The target is a nucleoside 2-deoxyribosyltransferase-like protein from the fungal family Chaetomiaceae, and the sequence used here may be just one domain of it. The binding site spans two helical stretches and nearby loops, mixing hydrophobic side chains with charged ones.

Target sequence: MVTTVRKPLPTPPKAQVIPAPGRAPTTGKLSVFLAGSITASSAGPDWRLPLIESLRGHQLTLFNPLREDWNASWREDMSFGPFREQVDWEQDMQERADVLVVYFGAMTDAPISLLELGLSARSPTKKIIVVCHNLYPKLGYVEIVSRRLGLDFFKVGNEKDLLWGVQERLLKLLRARLPRRAPPGQQSQQSA

The binder is a nanobody, numbered sequentially along its chain rather than by an antibody scheme.

Starting design: QVQLQESGGGLVQAGGSLRLSCAASEHSSSIKATGWFRQAPGKEREFVAAIDLSLGLSYYADSVKGRFTISRDNAKRTQYLQMSSLKPEDTAVYYCAASGLAAITKDTEFWHYWGQGTQVTVSS

Computed backbone of the complex, before any changes:
Amino acid sequence: MVTTVRKPLPTPPKAQVIPAPGRAPTTGKLSVFLAGSITASSAGPDWRLPLIESLRGHQLTLFNPLREDWNASWREDMSFGPFREQVDWEQDMQERADVLVVYFGAMTDAPISLLELGLSARSPTKKIIVVCHNLYPKLGYVEIVSRRLGLDFFKVGNEKDLLWGVQERLLKLLRARLPRRAPPGQQSQQSA
Amino acid sequence: QVQLQESGGGLVQAGGSLRLSCAASEHSSSIKATGWFRQAPGKEREFVAAIDLSLGLSYYADSVKGRFTISRDNAKRTQYLQMSSLKPEDTAVYYCAASGLAAITKDTEFWHYWGQGTQVTVSS
């Protein structure tokens, strides 16, 4: 006779979010650096916020270069410690991450994001996902180079498609890092 | 535990419409996404549409965009798939699904609850 005993549910896995300049050891099954254009405005938060929220229940480590204490008046040169710390952190975490996501937003040049893409693009062990808004001024150049180098490239016209395209790609990569099992509905049908 | 039950399937002529419903047996705040998959004979189960409940966004497979609409009535714990302009290739068993994870994916491994399925047959 099988008794029904209610067990406590295990704690669900949670994404680890590491904002700059945090350097905690990674705990996710897949680590991802979220590079690219900053899209925060009066119309809404930066694209990284809703992406991170949607991924929060997954076994990912997410490196977020945006920080609440960023000051737009900071000197961006060698003489200013907080800026050096930020740049060093971005380089180190992009190197540590399994996956680099680079988003090129509408109507912006994004020169640092182009530099970051170039620094990573020839690494044989780095998975790079390149996303361009349809109105990115250098879209054509980025697309041609991305295809030449075999990078995972796609275009979007809005934030919903950005979130969908990035989520789908990241979860496919995460799935490859998890043990394979039959879908729950298929398992139930097989055992019936 | 959440149990899902589909209804509204049946036989319809090409160009016609059907509305599928999926009712949940109980409310669960742990559900973060709901959706529909389908499986034709001899083929793999494939994604049709879903709602990310945390963002309030709906997503569709390319093959059904513009013809199908997913919606949800939280008060009735019911989700709907409105199918229009149906084609013979839409013939399949349609499964309601739910996930405790918010991000939408076509990979069935990330969907935790499934209905038993309802047959949709589109004749030419």
């Amino acid at each position: 006779m099988v008794t029904t005993v209610r067990k406590p549910l295990p704690t669900p896995p949670k994404a680890q979010v590491i904002p700059a300049p945090g350097r905690a050891p990674t705990t996710g099954k897949l680590s991802v650096f979220l590079a690219g254009s900053i899209t925060a405005s009066s119309a809404g938060p930066d694209w990284r916020l809703p992406l991170i929220e949607s991924l929060r229940g997954h076994q990912l480590t997410l490196f977020n270069p945006l920080r609440e204490d960023w000051n737009a008046s900071w000197r961006e040169d060698m003489s200013f410690g907080p800026f050096r710390e930020q740049v060093d952190w971005e380089q180190d975490m992009q190197e540590r991450a399994d996956v680099l996501v680079v988003y090129f937003g509408a109507m912006t040049d994004a020169p640092i994001s182009l530099l970051e893409l170039g620094l990573s693009a020839r690494s044989p062990t780095k998975k790079i996902i390149v996303v361009c808004h349809n109105l990115y001024p250098k879209l054509g150049y980025v697309e041609i180079v991305s295809r030449r180098l075999g990078l995972d490239f796609f275009k979007v016209g809005n934030e919903k498609d950005l979130l969908w395209g990035v989520q789908e790609r990241l979860l496919k990569l995460l799935r490859a890092r998890l043990p394979r099992r039959a879908p729950p509905g298929q398992q139930s049908q097989q055992s019936a | 535990q959440v149990q899902l039950q589909e209804s509204g399937g049946g036989l319809v002529q090409a160009g016609g419409s059907l509305r599928l419903s999926c009712a949940a047996s109980e409310h669960s705040s742990s559900i973060k996404a709901t959706g529909w998959f389908r499986q034709a004979p001899g083929k793999e189960r494939e994604f049709v549409a879903a709602i990310d409940l945390s963002l309030g966004l709906s997503y569709y497979a390319d093959s059904v965009k513009g013809r199908f609409t997913i919606s949800r009535d939280n008060a009735k714990r019911t989700q709907y798939l409105q199918m229009s302009s149906l084609k013979p290739e839409d013939t399949a068993v349609y499964y309601c699904a739910a996930s405790g994870l918010a991000a939408i994916t076509k990979d069935t491994e990330f969907w935790h609850y499934w209905g038993q399925g309802t047959q949709v047959t589109v004749s030419s």

All structures and outcomes here are computed, not measured. The starting nanobody reaches the target through its CDR2 and CDR3 loops, with help from framework Phe47. Every edit is to the binder and is made on the reference, the best design so far, which is initially the starting sequence.

What happens when A103V and D107R are made together in CDR3? The design ranks worse, and no reliable pose emerges. In the reference, binder Ala103 lies against target Ser54 and Gln167, with a backbone-to-backbone hydrogen bond to Ser54, while binder Asp107 forms a salt bridge with target Arg175. Valine may crowd the first spot, and arginine may repel Arg175, but the two effects cannot be separated.

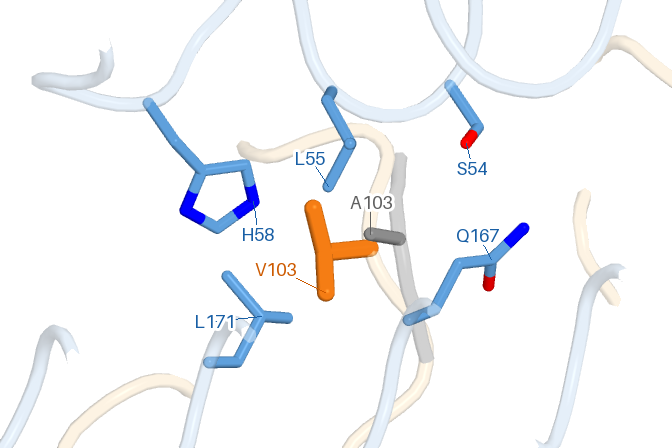
A103V, laid onto the earlier pose, near target Ser54 and Gln167, with the old side chain gray, the new one orange and target residues blue. In every panel, a dashed line is a polar contact in that particular model; only those that persist from model to model count as bonds in the text.

How does the CDR2 pair L57Y and Y59F fare? Predicted affinity is lower. Binder Leu57 and Tyr59 both rest on target Lys160, and Tyr59 also meets target Trp164. The edits add bulk at one position and remove a hydroxyl at the other. Either could disturb the fit, and the variant's placement is too uncertain to say which.

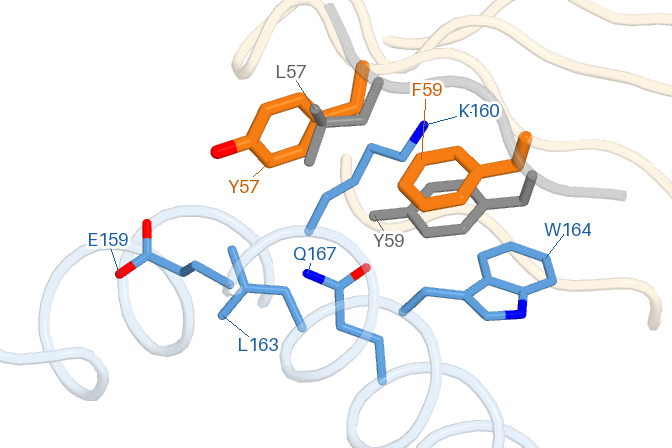
L57Y and Y59F near target Lys160, Leu163 and Trp164.

What about Y59N with T105I? This design is predicted to bind worse and has no dependable pose. Asparagine lacks the ring that binder Tyr59 lays against target Lys160 and Trp164, which could cost packing. Isoleucine seems chemically suited to target Leu171, the partner of binder Thr105, but its own effect is hidden in the pair.

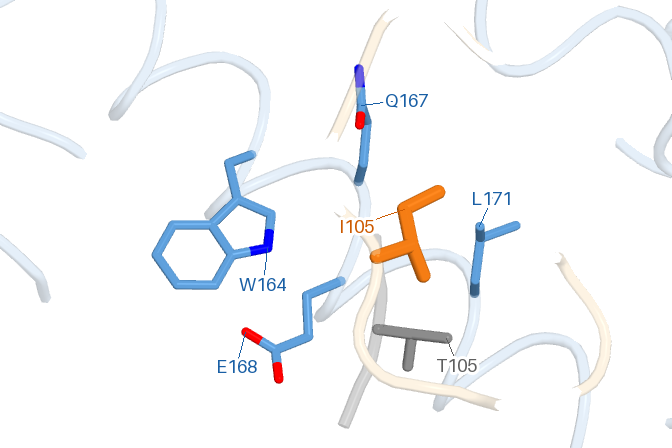
T105I near target Glu168 and Leu171.

Where do L55I, L101H and I104V leave the nanobody? It ranks worse, with its position on the target unresolved. In the reference, binder Leu55 touches target Pro50, binder Leu101 covers target Gly57 and His58, and binder Ile104 sits on target Trp164. These hydrophobic contacts may depend on side-chain shape, though no single edit can be blamed.

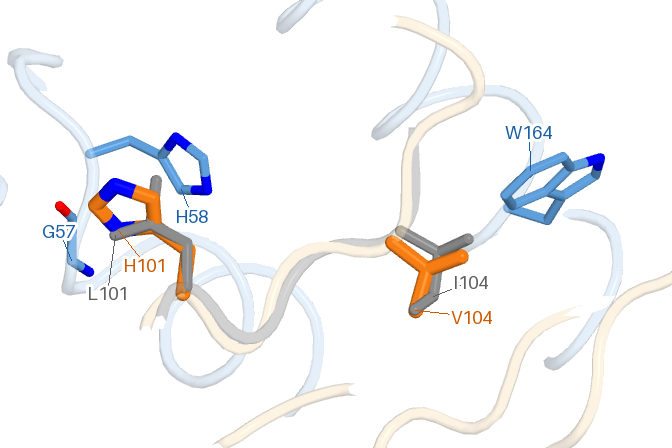
I104V and L101H, laid onto the earlier pose, near target Gly57, His58 and Trp164.

What does K106R do alone? Predicted affinity is about the same, so the reference stays. Binder Lys106, in CDR3, lies along target Trp164 and Glu168 and makes a backbone hydrogen bond to Glu168. In a shifted pose, arginine keeps the packing and forms a salt bridge with Glu168 in place of that bond. The two long, positive side chains seem to serve similarly here.

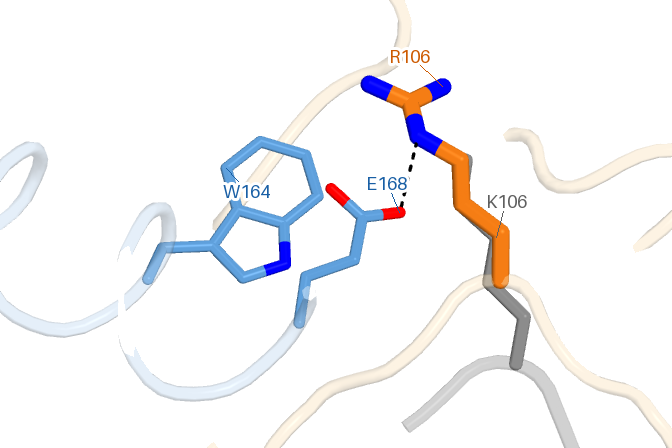
K106R beside target Trp164 and Glu168.

And if K106R comes with S58D and T105S? The design is predicted to bind better and becomes the reference, carrying all three edits forward. In CDR2, binder Asp58 keeps serine's backbone hydrogen bond to target Lys160 and adds a salt bridge. Binder Ser105 only grazes target Leu171, where threonine packed, and binder Arg106 again pairs with target Glu168.

The pose also moves, giving binder Ala102 a backbone hydrogen bond to target His58 and bringing binder His112 against target Leu9. Since K106R alone changes little, the gain probably needs at least one of its companions. The Lys160 salt bridge is a plausible but unproven contributor.

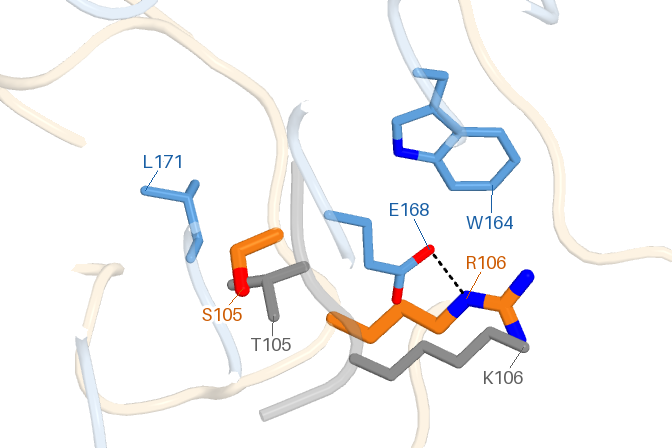
K106R and T105S beside target Trp164, Glu168 and Leu171.

How do F110T and Y113I in CDR3 affect the ranking? The design ranks far worse and cannot be placed with confidence. Binder Phe110 nestles among target His58, Leu171 and Arg175, a space that small, polar threonine would probably fill poorly. Binder Tyr113 has no steady target contact, but it might support the loop, so its replacement could matter too.

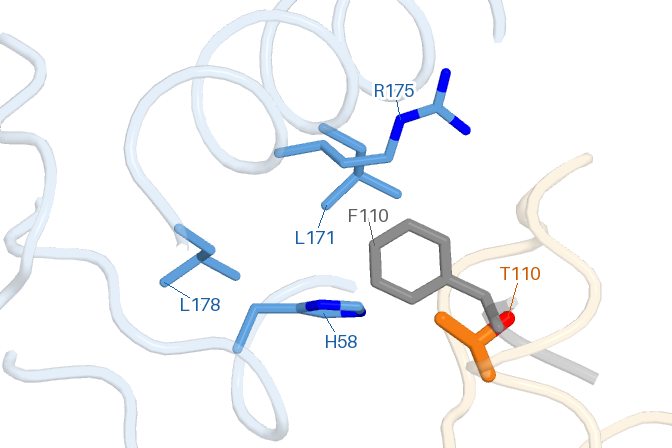
F110T near target His58, Leu171, Arg175 and Leu178.

What comes of G100L with A102S, also in CDR3? Predicted affinity is higher, and this design takes over as the reference. Binder Gly100 has no lasting contact, whereas leucine brushes target Leu9 in a shifted pose. Binder Ser102 retains alanine's packing on target Ser54 and backbone hydrogen bond to target His58, and adds a hydrogen bond to the Ser54 backbone. The extra bond, the added hydrophobic surface or both may be responsible.

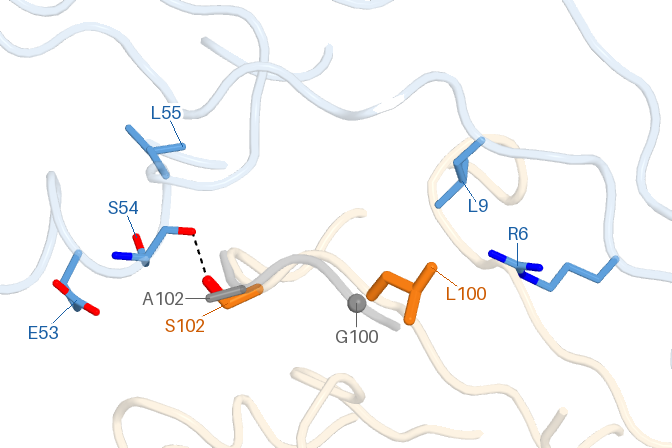
A102S and G100L near target Leu9, Glu53 and Ser54.

What is the effect of H112D? The nanobody is predicted to bind far worse. Binder His112, in CDR3, only lightly touches target Arg181 in the reference, while aspartate forms a salt bridge with it and the pose changes. These contacts do not explain the drop, and they show that a new salt bridge is no guarantee of a better rank.

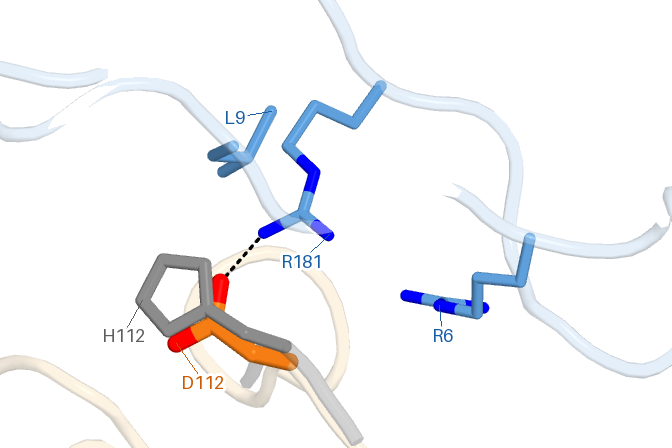
H112D near target Arg6, Leu9 and Arg181.

How does F110W compare with the reference? It ranks far better and is adopted as the new reference. Binder Trp110 keeps phenylalanine's contacts with target His58, Leu171 and Arg175, and extends to target Leu174 and Leu178. The larger ring probably fills this leucine-rich patch more completely. The gain comes even though the pose shifts, binder Asp107 loses its packing and salt bridge with target Arg175, and binder Glu109 loses a hydrogen bond to the backbone of target Arg181.

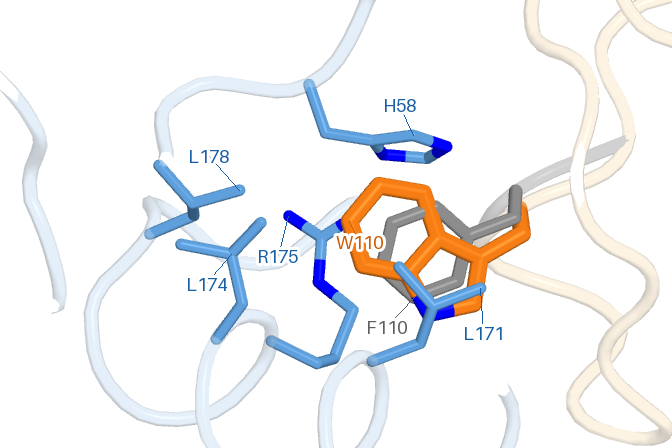
F110W among target His58, Leu171, Leu174, Arg175 and Leu178.

What follows from combining Y59S and E109Q? Predicted affinity is far lower, and no trustworthy pose is found. Serine removes the binder ring that covers target Lys160 and Trp164. Glutamine removes the charge that lets binder Glu109, in CDR3, form salt bridges with target Arg175 and Arg180. Either loss could be costly.

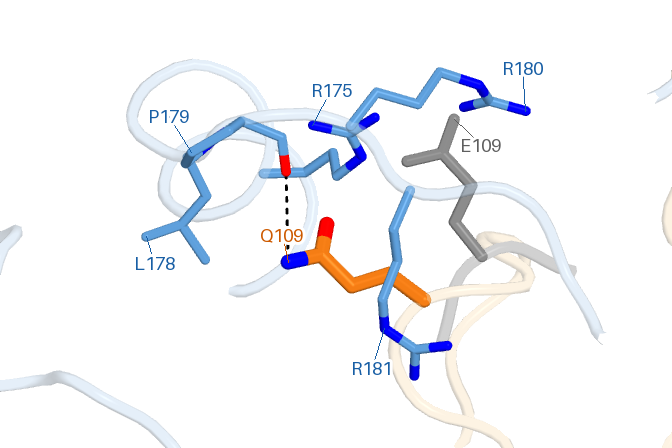
E109Q near target Arg175, Arg180 and Arg181.

How does the nanobody respond to I104K and R106V? It ranks far worse, without a settled binding position. Binder Ile104 packs against target Trp164 and makes a backbone hydrogen bond to it, while binder Arg106 spans Trp164 and target Glu168. The edits put a charge at a hydrophobic contact and take one from a salt bridge, so both are plausible causes.

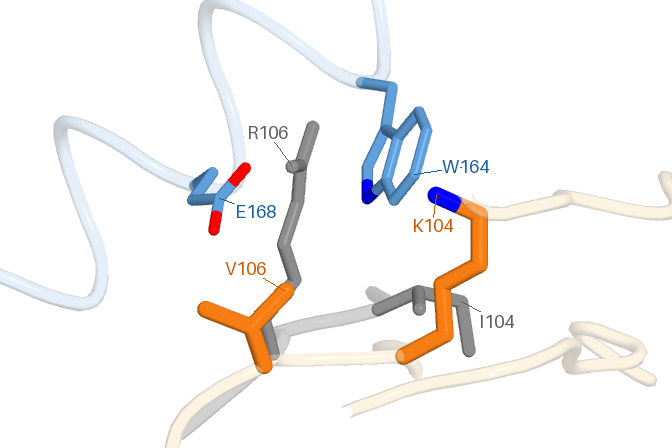
I104K and R106V, laid onto the earlier pose, near target Trp164 and Glu168.

What do D58E and A103G do together? The design is predicted to bind worse. Binder Glu58 holds the backbone hydrogen bond to target Lys160 but loses aspartate's salt bridge, despite having the same charge. Binder Gly103 keeps the backbone bond to target Ser54 but gives up alanine's packing on Ser54 and target Gln167. Binder Leu55 also leaves Ser54, while binder Ile104 gains a backbone hydrogen bond to Gln167. Side-chain length may matter at either edited position.

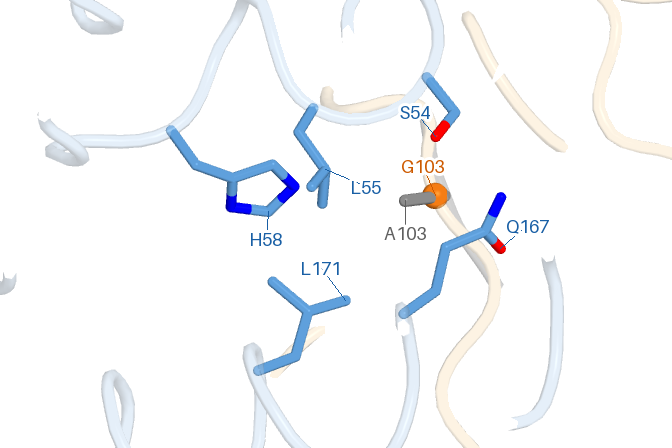
A103G near target Ser54 and Gln167.

Where does a design with L55Q, D58S and A103I land? Its predicted affinity is far lower, and its pose is uncertain. Glutamine puts a polar group where binder Leu55 meets target Pro50 and Ser54, and serine at binder position 58 cannot form the salt bridge to target Lys160. Isoleucine may be too bulky for binder Ala103's place between target Ser54 and Gln167. The share of each is unknown.

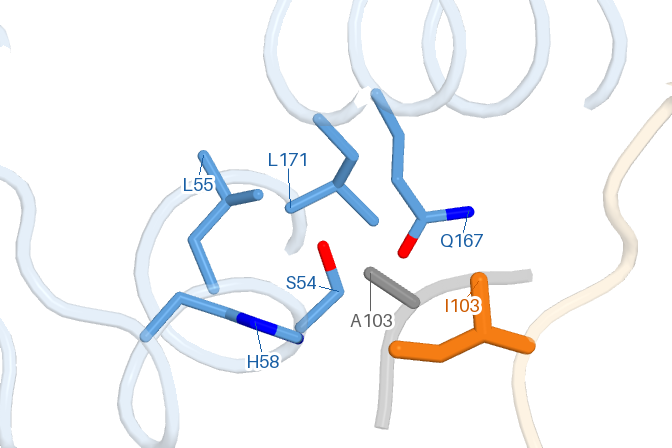
A103I near target Ser54, His58 and Gln167.

What about L55M, D58R and S105N? This combination ranks far worse, with no convincing placement on the target. Arginine at binder position 58 would face target Lys160 with a like charge, a likely penalty. However, methionine also reshapes the contact with target Pro50 and Ser54, and asparagine enlarges the polar side chain against target Leu171, so the cause remains open.

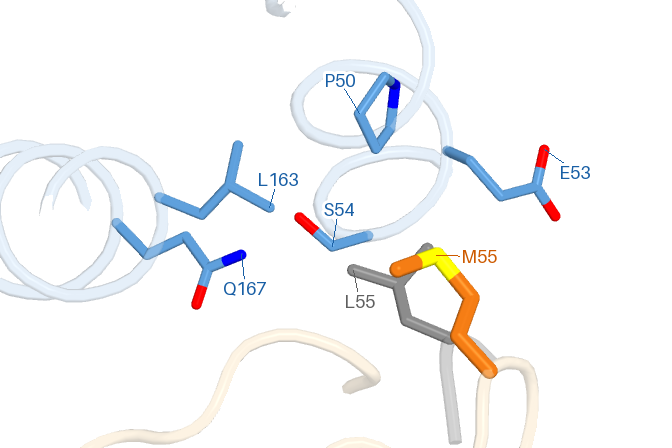
L55M, laid onto the earlier pose, near target Pro50, Glu53 and Ser54.

How does Y59L fare on its own? The design is predicted to bind far worse. Binder Leu59 still meets target Trp164 but misses target Lys160, which tyrosine also covers. As the pose shifts, binder Ser102 loses its hydrogen bond to the backbone of target Ser54, and binder Ile104 loses its backbone bond to Trp164. Hydrophobicity alone seems insufficient here, and tyrosine's reach may help seat the whole interface.

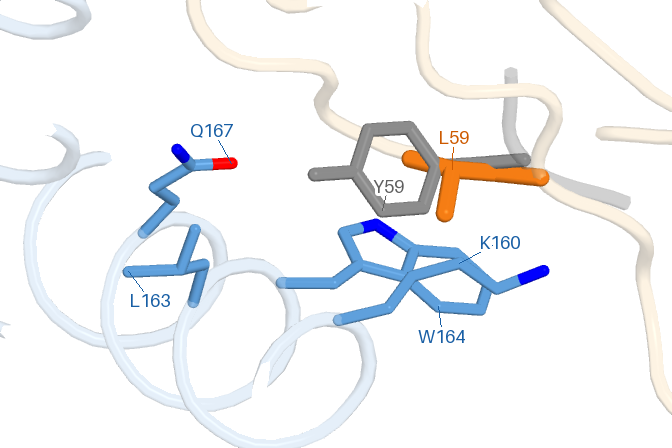
Y59L beside target Lys160 and Trp164.

What does R106Q change? Predicted affinity is far lower. Binder Gln106 still lies against target Trp164 and Glu168, but a backbone hydrogen bond to Glu168 replaces the salt bridge. Lysine makes similar contacts in the starting design, yet there it ranks about level with arginine. Positive charge near Glu168 may therefore matter more than one particular bond, although the two comparisons use different references.

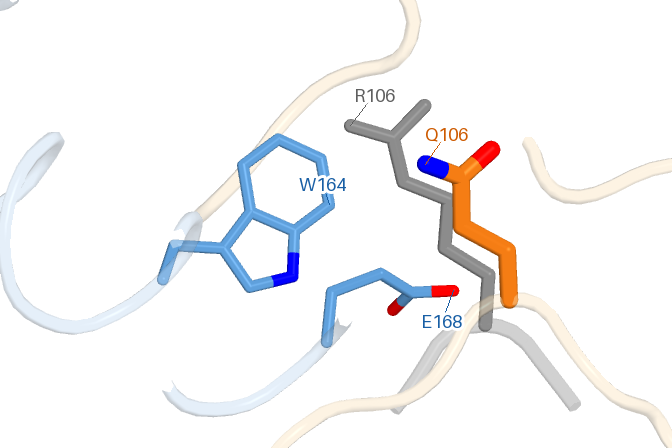
R106Q beside target Trp164 and Glu168.

The best design overall is the one that introduces F110W, and it also carries S58D, G100L, A102S, T105S and K106R. It ranks far better than the start, and its interface is predicted with confidence.

Final design: QVQLQESGGGLVQAGGSLRLSCAASEHSSSIKATGWFRQAPGKEREFVAAIDLSLGLDYYADSVKGRFTISRDNAKRTQYLQMSSLKPEDTAVYYCAASLLSAISRDTEWWHYWGQGTQVTVSS

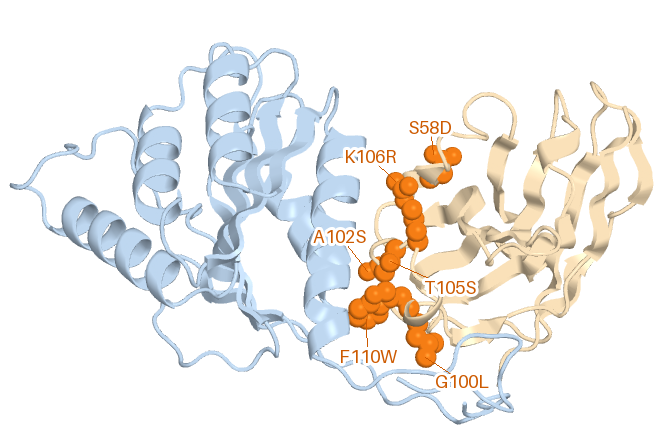
The final complex, with the target pale blue, the binder pale orange and side chains that differ from the start as orange spheres.

For this target, the clearest predicted preferences come from single edits. The predictions favor tryptophan at binder position 110, against target His58, Leu171, Leu174, Arg175 and Leu178. They favor tyrosine at binder position 59, across target Lys160 and Trp164, and a long, positive side chain at binder position 106, beside target Trp164 and Glu168.

Combined edits give more tentative guidance. They favor binder Asp58 facing target Lys160 and binder Glu109 facing target Arg175 and Arg180. Small binder side chains appear to suit the helical surface, with Ser102 and Ala103 by target Ser54 and Ser105 by target Leu171. Hydrophobic binder residues complete the fit, including Leu55 on target Pro50, Leu100 on target Leu9, Leu101 on target His58 and Ile104 on target Trp164.

On the binder, the predictions argue against leucine at 59, glutamine at 106 and aspartate at 112, even with its added salt bridge. Less firmly, they discourage shrinking 110, enlarging or removing the side chain at 103, and setting positive charges opposite target Lys160 or Arg175.